# Antibody mutants against an ACB domain-containing protein

A helix-borne tyrosine, offering both an aromatic face and a hydroxyl group, marked the binding site on this ACB domain-containing protein. The site spanned several helices and adjoining loops, and the binder was an antibody Fv. All structures and binding changes were computed predictions, and none was measured.

Target sequence: MDEKELEIRFQEAVEIASKMSQSELPQDVQLRLYAYYKQATFGTINYNNSADFDLRNAFKTNAWMQISHLSIDEAKELYTEAIHEIANSKK

Starting design: VH: QVQLVQSGAEVKKPGSSVKVSCKASGGTFSSYAFHWVRQAPGQGLEWMGGIDPLFRSIDYNQRFKGRVTITADESTSTAYMELSSLRSEDTAVYYCARLGRNAMGFEYADYWGQGTLVTVSS VL: DIVMTQTPLSLSVTPGQPASISCRSSQSLENSYGVSLLHWYLQKPGQSPQLLIYFASRRASGVPDRFSGSGSGTDFTLKISRVEAEDVGVYYCMQNWQVPDTFGQGTKLEIK

The two are predicted to dock like this:
């Protein structure tokens, strides 16, 4: 799968995700979705960027740091797969 | 059915404190953030702060720095807001709201409590 | 703080006619993902606020399709295609892009 195809799939997953509630999903799934999405869009967190987020996101930053080893493309793939899996299970 | 039930109205003297409770049902308590918004008589809405038990985060409106404490008790599915050093201008209806999240992690307040009138007078 | 400015502050509408409410923010509410963190609430007389529209354009569950939201960046609009008596109340826009969350002043909708 080339990078252009992955980006198209990721953007499709983001569109689905924008309309999808995650609030009743298991906590570990919610944390995973958050972390994958942040890694896919910003890459690995660094201390300079962490100073720019609001205070209510402090714990979310820790979840994001735990997956700092994933590449942006790996995070895009994992997010895309997770969104489609959730969408199929809600049927 | 989602339901947020707040504690009853209170009359307080200046300089005292008030603690308003918000008991949530209809969903897993720790999966939602809870925010507090107040409304003075005849006025608009003012955000006070919020707590997110899932991410263990608390945010405060800096206008209330040092006077507002927001907490949550997962075992009773109850969020709390305590406002100290009360003044007459703190007379308001205090609302709790539950925040839903989309799968990108962005939040919106989808359910509100009935409100708690706090009257501050000598 | 992000200042939210609503116009008009009061609106009197004949039943069956459309209504439109504007909300302007002092800075962009669109995040880097293209999502506008702008929401609309209705507070009916004697009631708590209720969510109408989230992310600028998405209707909350149970909200009639005569309500629609649009806009991006700093300019947002709530439209009611055909006002009904039950739509009376105060409409607020609200942003949660930046702490503190802030509300517009409110727009009171009345029936002529």
């Amino acid at each position: 799968m080339d990078e252009k195809e992955l980006e198209i799939r990721f953007q499709e997953a983001v569109e689905i995700a924008s309309k999808m509630s995650q609030s009743e999903l298991p906590q570990d799934v919610q944390l995973r979705l958050y972390a994958y999405y942040k890694q896919a869009t910003f890459g690995t967190i660094n201390y300079n960027n962490s100073a720019d987020f609001d205070l209510r996101n402090a714990f979310k930053t820790n979840a994001w740091m735990q997956i700092s080893h994933l590449s942006i493309d790996e995070a895009k793939e994992l997010y895309t797969e997770a969104i489609h899996e959730i969408a199929n299970s809600k049927k | 059915q989602v339901q947020l039930v707040q504690s009853g109205a209170e009359v307080k003297k200046p300089g005292s404190s008030v603690k308003v409770s918000c008991k949530a049902s209809g969903g897993t308590f720790s999966s939602y953030a809870f925010h507090w918004v107040r409304q003075a008589p005849g006025q608009g809405l003012e955000w006070m702060g919020g707590i997110d038990p899932l991410f263990r985060s608390i945010d405060y409106n800096q206008r209330f720095k040092g006077r507002v404490t927001i907490t949550a008790d997962e075992s009773t599915s109850t969020a709390y807001m305590e406002l100290s050093s009360l003044r007459s201008e703190d007379t308001a209806v205090y609302y709790c709201a539950r925040l839903g999240r989309n799968a990108m992690g962005f939040e919106y307040a989808d359910y509100w409590g009935q409100g708690t009138l706090v009257t501050v007078s000598s | 703080d992000i200042v939210m400015t609503q116009t008009p502050l009061s609106l009197s509408v004949t039943p069956g006619q459309p209504a439109s409410i504007s909300c302007r923010s002092s800075q962009s509410l669109e995040n880097s993902y293209g999502v506008s963190l702008l929401h609309w609430y209705l507070q009916k007389p004697g009631q708590s606020p209720q969510l109408l529209i989230y992310f600028a354009s998405r209707r909350a569950s149970g909200v009639p399709d005569r309500f629609s939201g649009s806009g991006s960046g700093t300019d947002f609009t709530l439209k009611i295609s055909r006002v009904e008596a039950e739509d009376v109340g105060v409409y607020y826009c609200m942003q949660n892009w930046q702490v503190p969350d802030t509300f517009g002043q409110g727009t009171k909708l009345e029936i002529k």

Residues were numbered sequentially along each chain, not by an antibody scheme. Each mutant was made from and compared with the reference, the best design up to that point.

## 1. Light-chain Y33N

Light-chain Tyr33, in CDR-L1, lay against target Tyr37, Thr41 and Phe42. With asparagine in its place, computed binding went up, and the mutant became the reference. Asn33 kept contact with Tyr37 and added a hydrogen bond to it, which probably suited the hydroxyl better than packing alone. Heavy-chain Thr28 also gained hydrogen bonds to target Glu24.

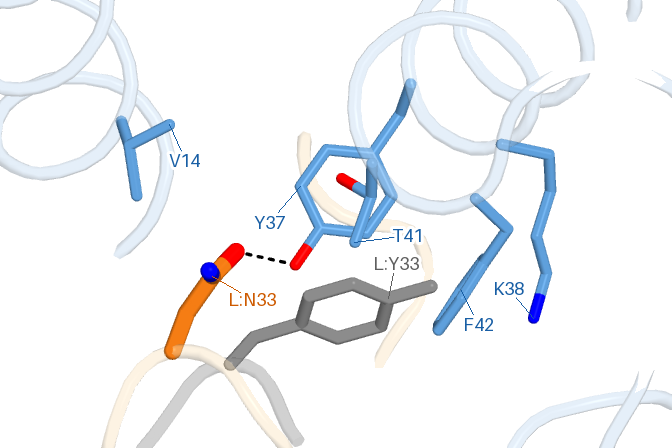
Light-chain Y33N, with the old side chain in gray, the new one in orange, and target residues including Tyr37, Thr41 and Phe42 in blue. These views use one predicted model apiece and draw its polar contacts as dashes; the text goes by what most predictions agree on, which may be fewer bonds.

## 2. Heavy-chain F55Q

Heavy-chain Phe55, in CDR-H2, rested on target Leu31, Tyr34 and Lys60. The glutamine mutant was far inferior by the score. Gln55 touched only target Asn57, and neighboring heavy-chain Leu54 lost target Gln30 and Leu31. A polar amide was presumably a poor substitute for a ring on this largely nonpolar patch.

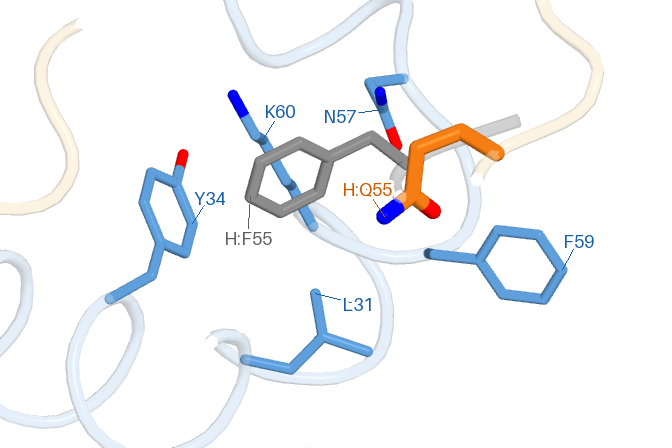
Heavy-chain F55Q with target Leu31, Tyr34, Asn57 and Lys60.

## 3. Heavy-chain F55V

Valine next replaced the same ring beside target Leu31, Tyr34 and Lys60. Computed binding went down sharply. The complex could not be modelled reliably, so its contacts were unknown. Taken with the glutamine result, this suggested that the patch needed size or aromatic character as well as hydrophobicity.

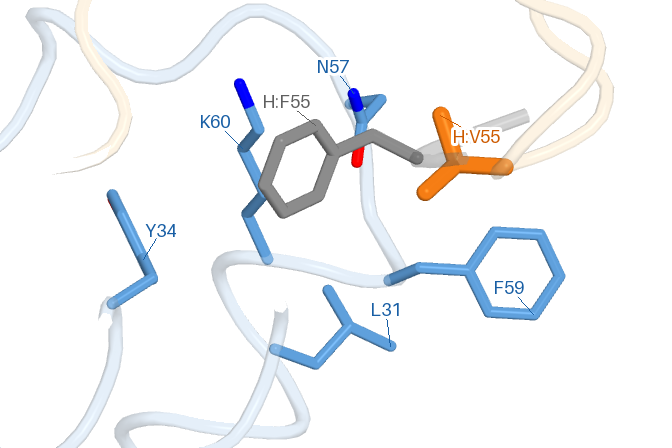
Heavy-chain F55V with target Leu31, Tyr34, Phe59 and Lys60.

## 4. Light-chain N31D

Light-chain Asn31, in CDR-L1, only grazed target Tyr37. The mutation to aspartate was expected to help and was carried forward. Asp31 formed a hydrogen bond to Tyr37, plausibly because a carboxylate is a stronger acceptor than an amide. Light-chain Asn33 gained a hydrogen bond to target Gln11, and heavy-chain Arg56 met target Phe59.

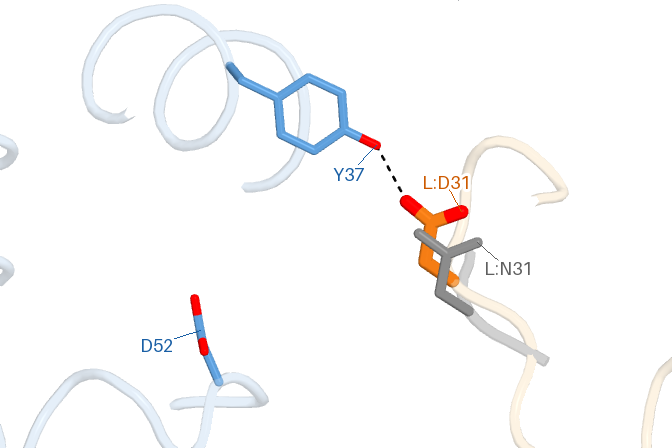
Light-chain N31D with target Tyr37 and Asp52.

## 5. Heavy-chain N102H

Heavy-chain Asn102, in CDR-H3, sat against target Ser18 and hydrogen-bonded to its backbone. Histidine was expected to hurt considerably. It bonded to the backbone of target Ala17, Ser18 and Met20, but other contacts disappeared, including that of heavy-chain Met104 with target Val14. The larger ring may have gained its bonds at the expense of the surrounding fit.

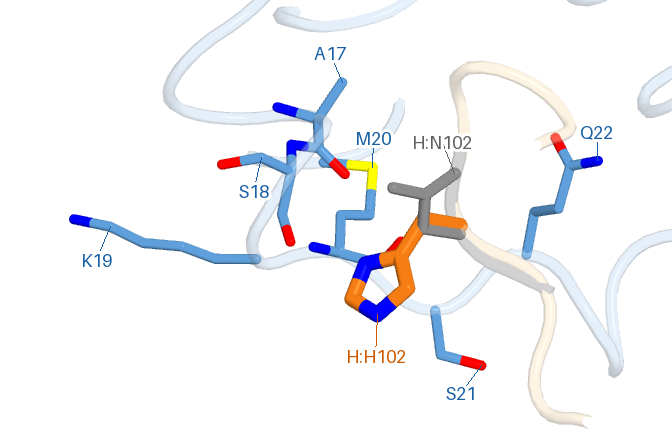
Heavy-chain N102H with target Ala17 through Gln22.

## 6. Heavy-chain L54K

Heavy-chain Leu54, in CDR-H2, contacted target Gln27, Gln30 and Leu31. Lysine left computed binding about level, and the reference stood. Lys54 stayed against Gln27 and hydrogen-bonded to the backbone of target Ser23 and Leu25, so polar gains may have offset the lost packing.

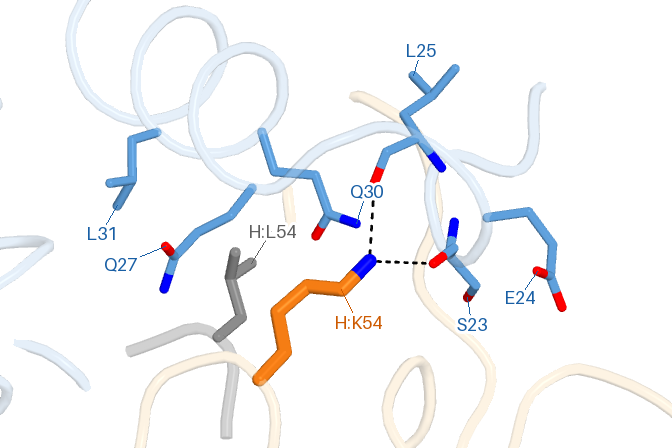
Heavy-chain L54K with target Ser23, Leu25, Gln27, Gln30 and Leu31.

## 7. Heavy-chain R101T

Heavy-chain Arg101, in CDR-H3, leaned on target Gln22, while its backbone hydrogen-bonded to Gln22 and Ser23. The threonine mutant was superior by the score and became the reference. Thr101 made the same contacts, so these did not explain the gain. Elsewhere, heavy-chain Asp59 formed a salt bridge with target Arg56, and heavy-chain Phe55 traded target Tyr34 for Gln30. The branched threonine may have steadied the loop.

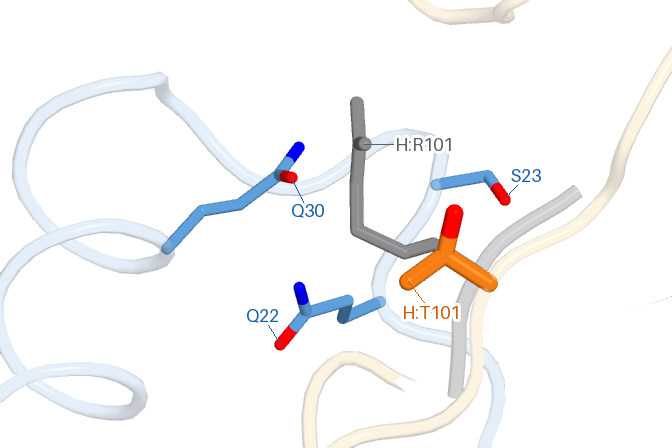
Heavy-chain R101T with target Gln22, Ser23 and Gln30.

## 8. Light-chain F55H

Light-chain Phe55, in CDR-L2, made only glancing contact with target Ser18. With histidine, computed binding went down steeply, and no dependable binding arrangement emerged. So slight a contact could not account for the loss, though the phenyl ring may have supported neighboring antibody loops.

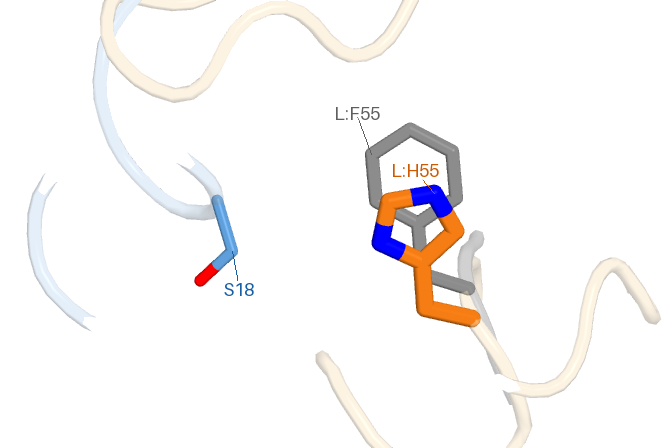
Light-chain F55H, laid onto the reference pose, with target Ser18.

## 9. Heavy-chain A103F

Heavy-chain Ala103, in CDR-H3, nestled against target Ala17 and Met20, its backbone hydrogen-bonding to theirs and to target Tyr79. Phenylalanine was far inferior by the score. The antibody's placement became uncertain, probably because such a close backbone approach left no room for a ring.

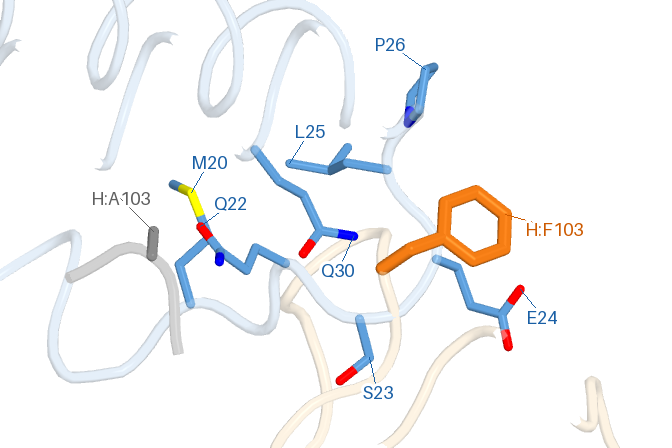
Heavy-chain A103F, laid onto the reference pose, with target Met20, Gln22, Leu25 and Gln30.

## 10. Heavy-chain D59A

Heavy-chain Asp59, in CDR-H2, formed the salt bridge with target Arg56. Alanine was expected to make little difference and was not kept. Ala59 scarcely reached the arginine, suggesting that the bridge contributed little, as is common for charge pairs exposed to water.

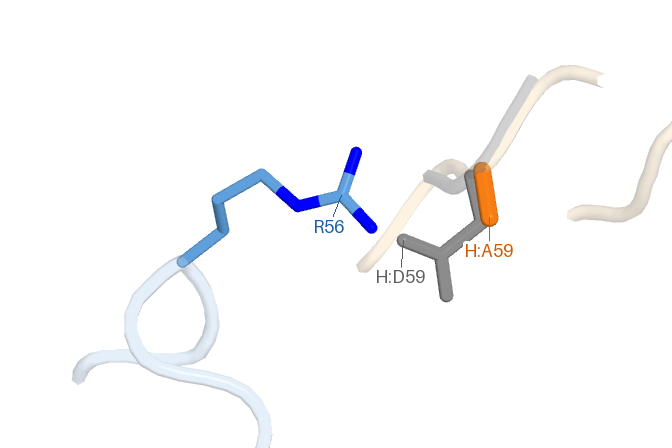
Heavy-chain D59A with target Arg56.

## 11. Light-chain N33E

Light-chain Asn33 by now hydrogen-bonded to target Gln11, Tyr37 and Thr41. Changing it to glutamate was expected to hurt badly. Glu33 kept the Gln11 bond and touched target Phe10, but lost Tyr37 and Thr41 and approached target Glu7. Extra length and repulsion between the two acids were the likely causes.

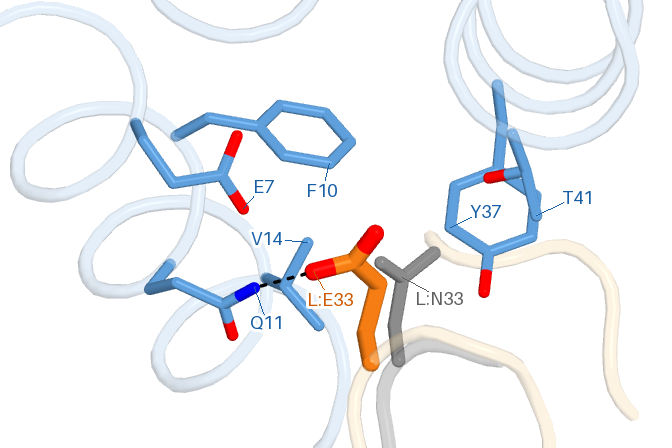
Light-chain N33E with target Glu7, Phe10, Gln11, Tyr37 and Thr41.

## 12. Heavy-chain T101S

Heavy-chain Thr101 lay against target Gln22 and bonded through its backbone to Gln22 and Ser23. Serine sent computed binding far down. The pose shifted, and although Ser101 gained a side-chain hydrogen bond to Gln22, it lost the packing and the Ser23 bond. Threonine's methyl group apparently supplied useful bulk without arginine's length and flexibility.

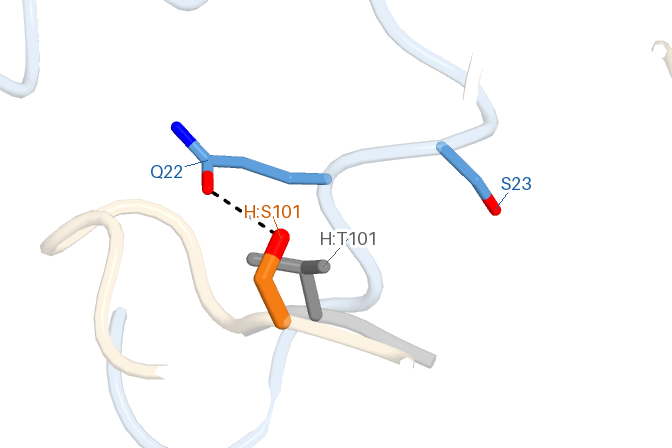
Heavy-chain T101S with target Gln22 and Ser23.

## 13. Heavy-chain M104V

Heavy-chain Met104, in CDR-H3, fitted among target Val14, Ala17, Ser18 and Tyr37. By the score, valine was markedly inferior. Val104 kept the other partners but lost Val14, and light-chain Asn33 lost its bond to target Gln11. The shorter, branched side chain probably underfilled this pocket.

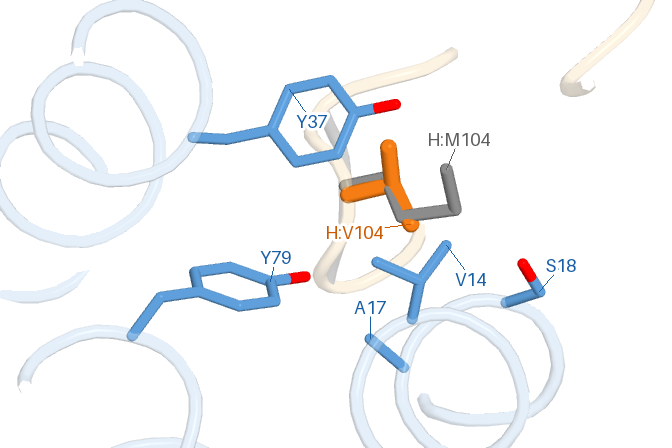
Heavy-chain M104V with target Val14, Ala17, Ser18 and Tyr37.

## 14. Heavy-chain N102S

Serine replaced heavy-chain Asn102, whose amide bonded to the backbone of target Ser18. Computed binding went down by a wide margin, and no trustworthy pose was obtained. Serine may have been too short to make that bond, just as histidine seemed too large for the space.

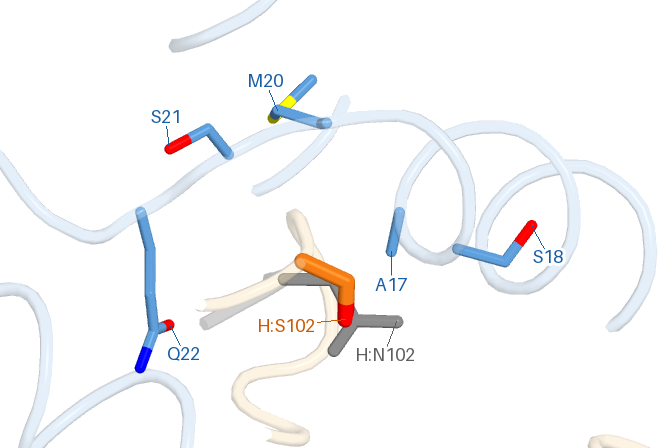
Heavy-chain N102S, laid onto the reference pose, with target Ala17, Ser18, Met20 and Gln22.

## 15. Heavy-chain M104T

Heavy-chain Met104, spanning the pocket between target Val14 and Tyr37, was changed to threonine. The mutation was expected to hurt severely. The antibody shifted, and Thr104 touched only target Ala17 and Tyr37. Like valine, it probably lacked reach, and its hydroxyl may have been ill suited to the nonpolar surroundings.

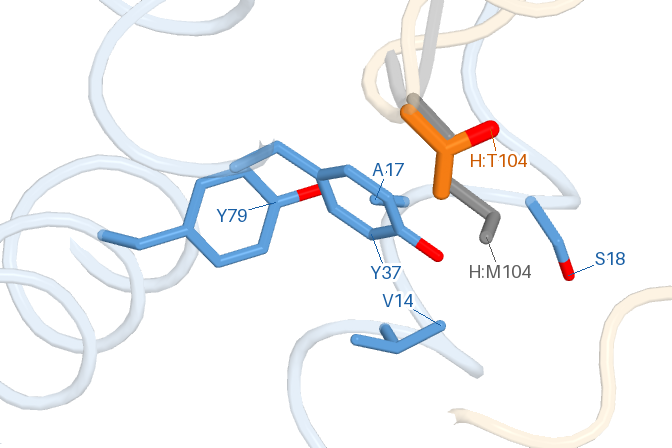
Heavy-chain M104T with target Val14, Ala17, Ser18 and Tyr37.

## 16. Heavy-chain D59Y

Heavy-chain Asp59, still paired with target Arg56, was changed to tyrosine. The mutant was about equal by the score, and the reference was retained. Tyr59 gave up the salt bridge and merely brushed target Asn57, again suggesting that little depended on this position.

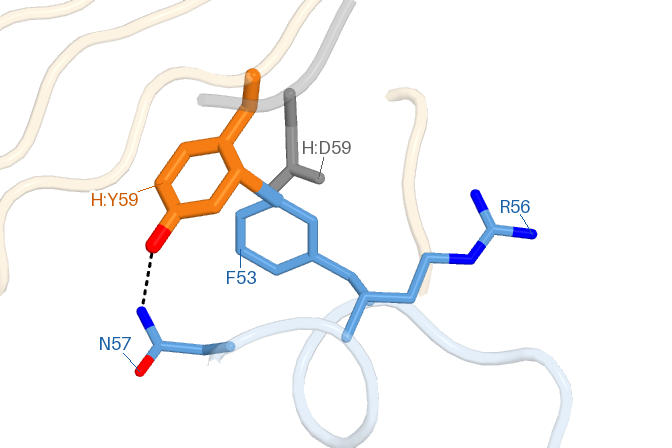
Heavy-chain D59Y with target Phe53, Arg56 and Asn57.

## Final design and target preferences

The best design combined light-chain Y33N and N31D with heavy-chain R101T. It was far superior to the start by the score, and its interface was predicted with confidence.

Final design: VH: QVQLVQSGAEVKKPGSSVKVSCKASGGTFSSYAFHWVRQAPGQGLEWMGGIDPLFRSIDYNQRFKGRVTITADESTSTAYMELSSLRSEDTAVYYCARLGTNAMGFEYADYWGQGTLVTVSS VL: DIVMTQTPLSLSVTPGQPASISCRSSQSLEDSNGVSLLHWYLQKPGQSPQLLIYFASRRASGVPDRFSGSGSGTDFTLKISRVEAEDVGVYYCMQNWQVPDTFGQGTKLEIK

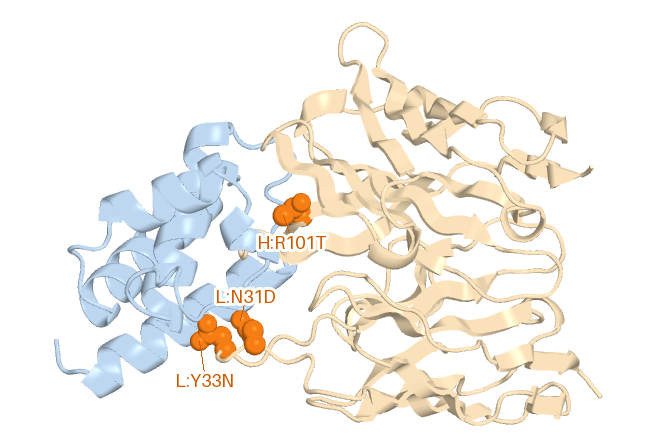
The whole final complex, with the target in pale blue, the antibody in pale orange, and side chains that differ from the start as orange spheres.

The predictions favored an interface built on CDR-H3, with backbone hydrogen bonds to target Ala17, Met20 and Gln22. On the heavy chain, they preferred a compact, branched threonine at 101, an asparagine amide at 102, a small alanine at 103 and a long, nonpolar methionine at 104 reaching target Val14. They also favored aromatic heavy-chain Phe55 against target Leu31 and Lys60. On the light chain, the short polar side chains of Asp31 and Asn33 were preferred as hydrogen-bond partners for target Tyr37, and Phe55 mattered despite its minimal contact.

Heavy-chain positions 54 and 59 tolerated the mutations tried, without predicted gain. The predictions argued against adding bulk at heavy-chain 102 or 103, trimming Thr101, Asn102 or Met104, replacing either chain's Phe55 with a smaller or more polar residue, and extending an acid toward target Glu7.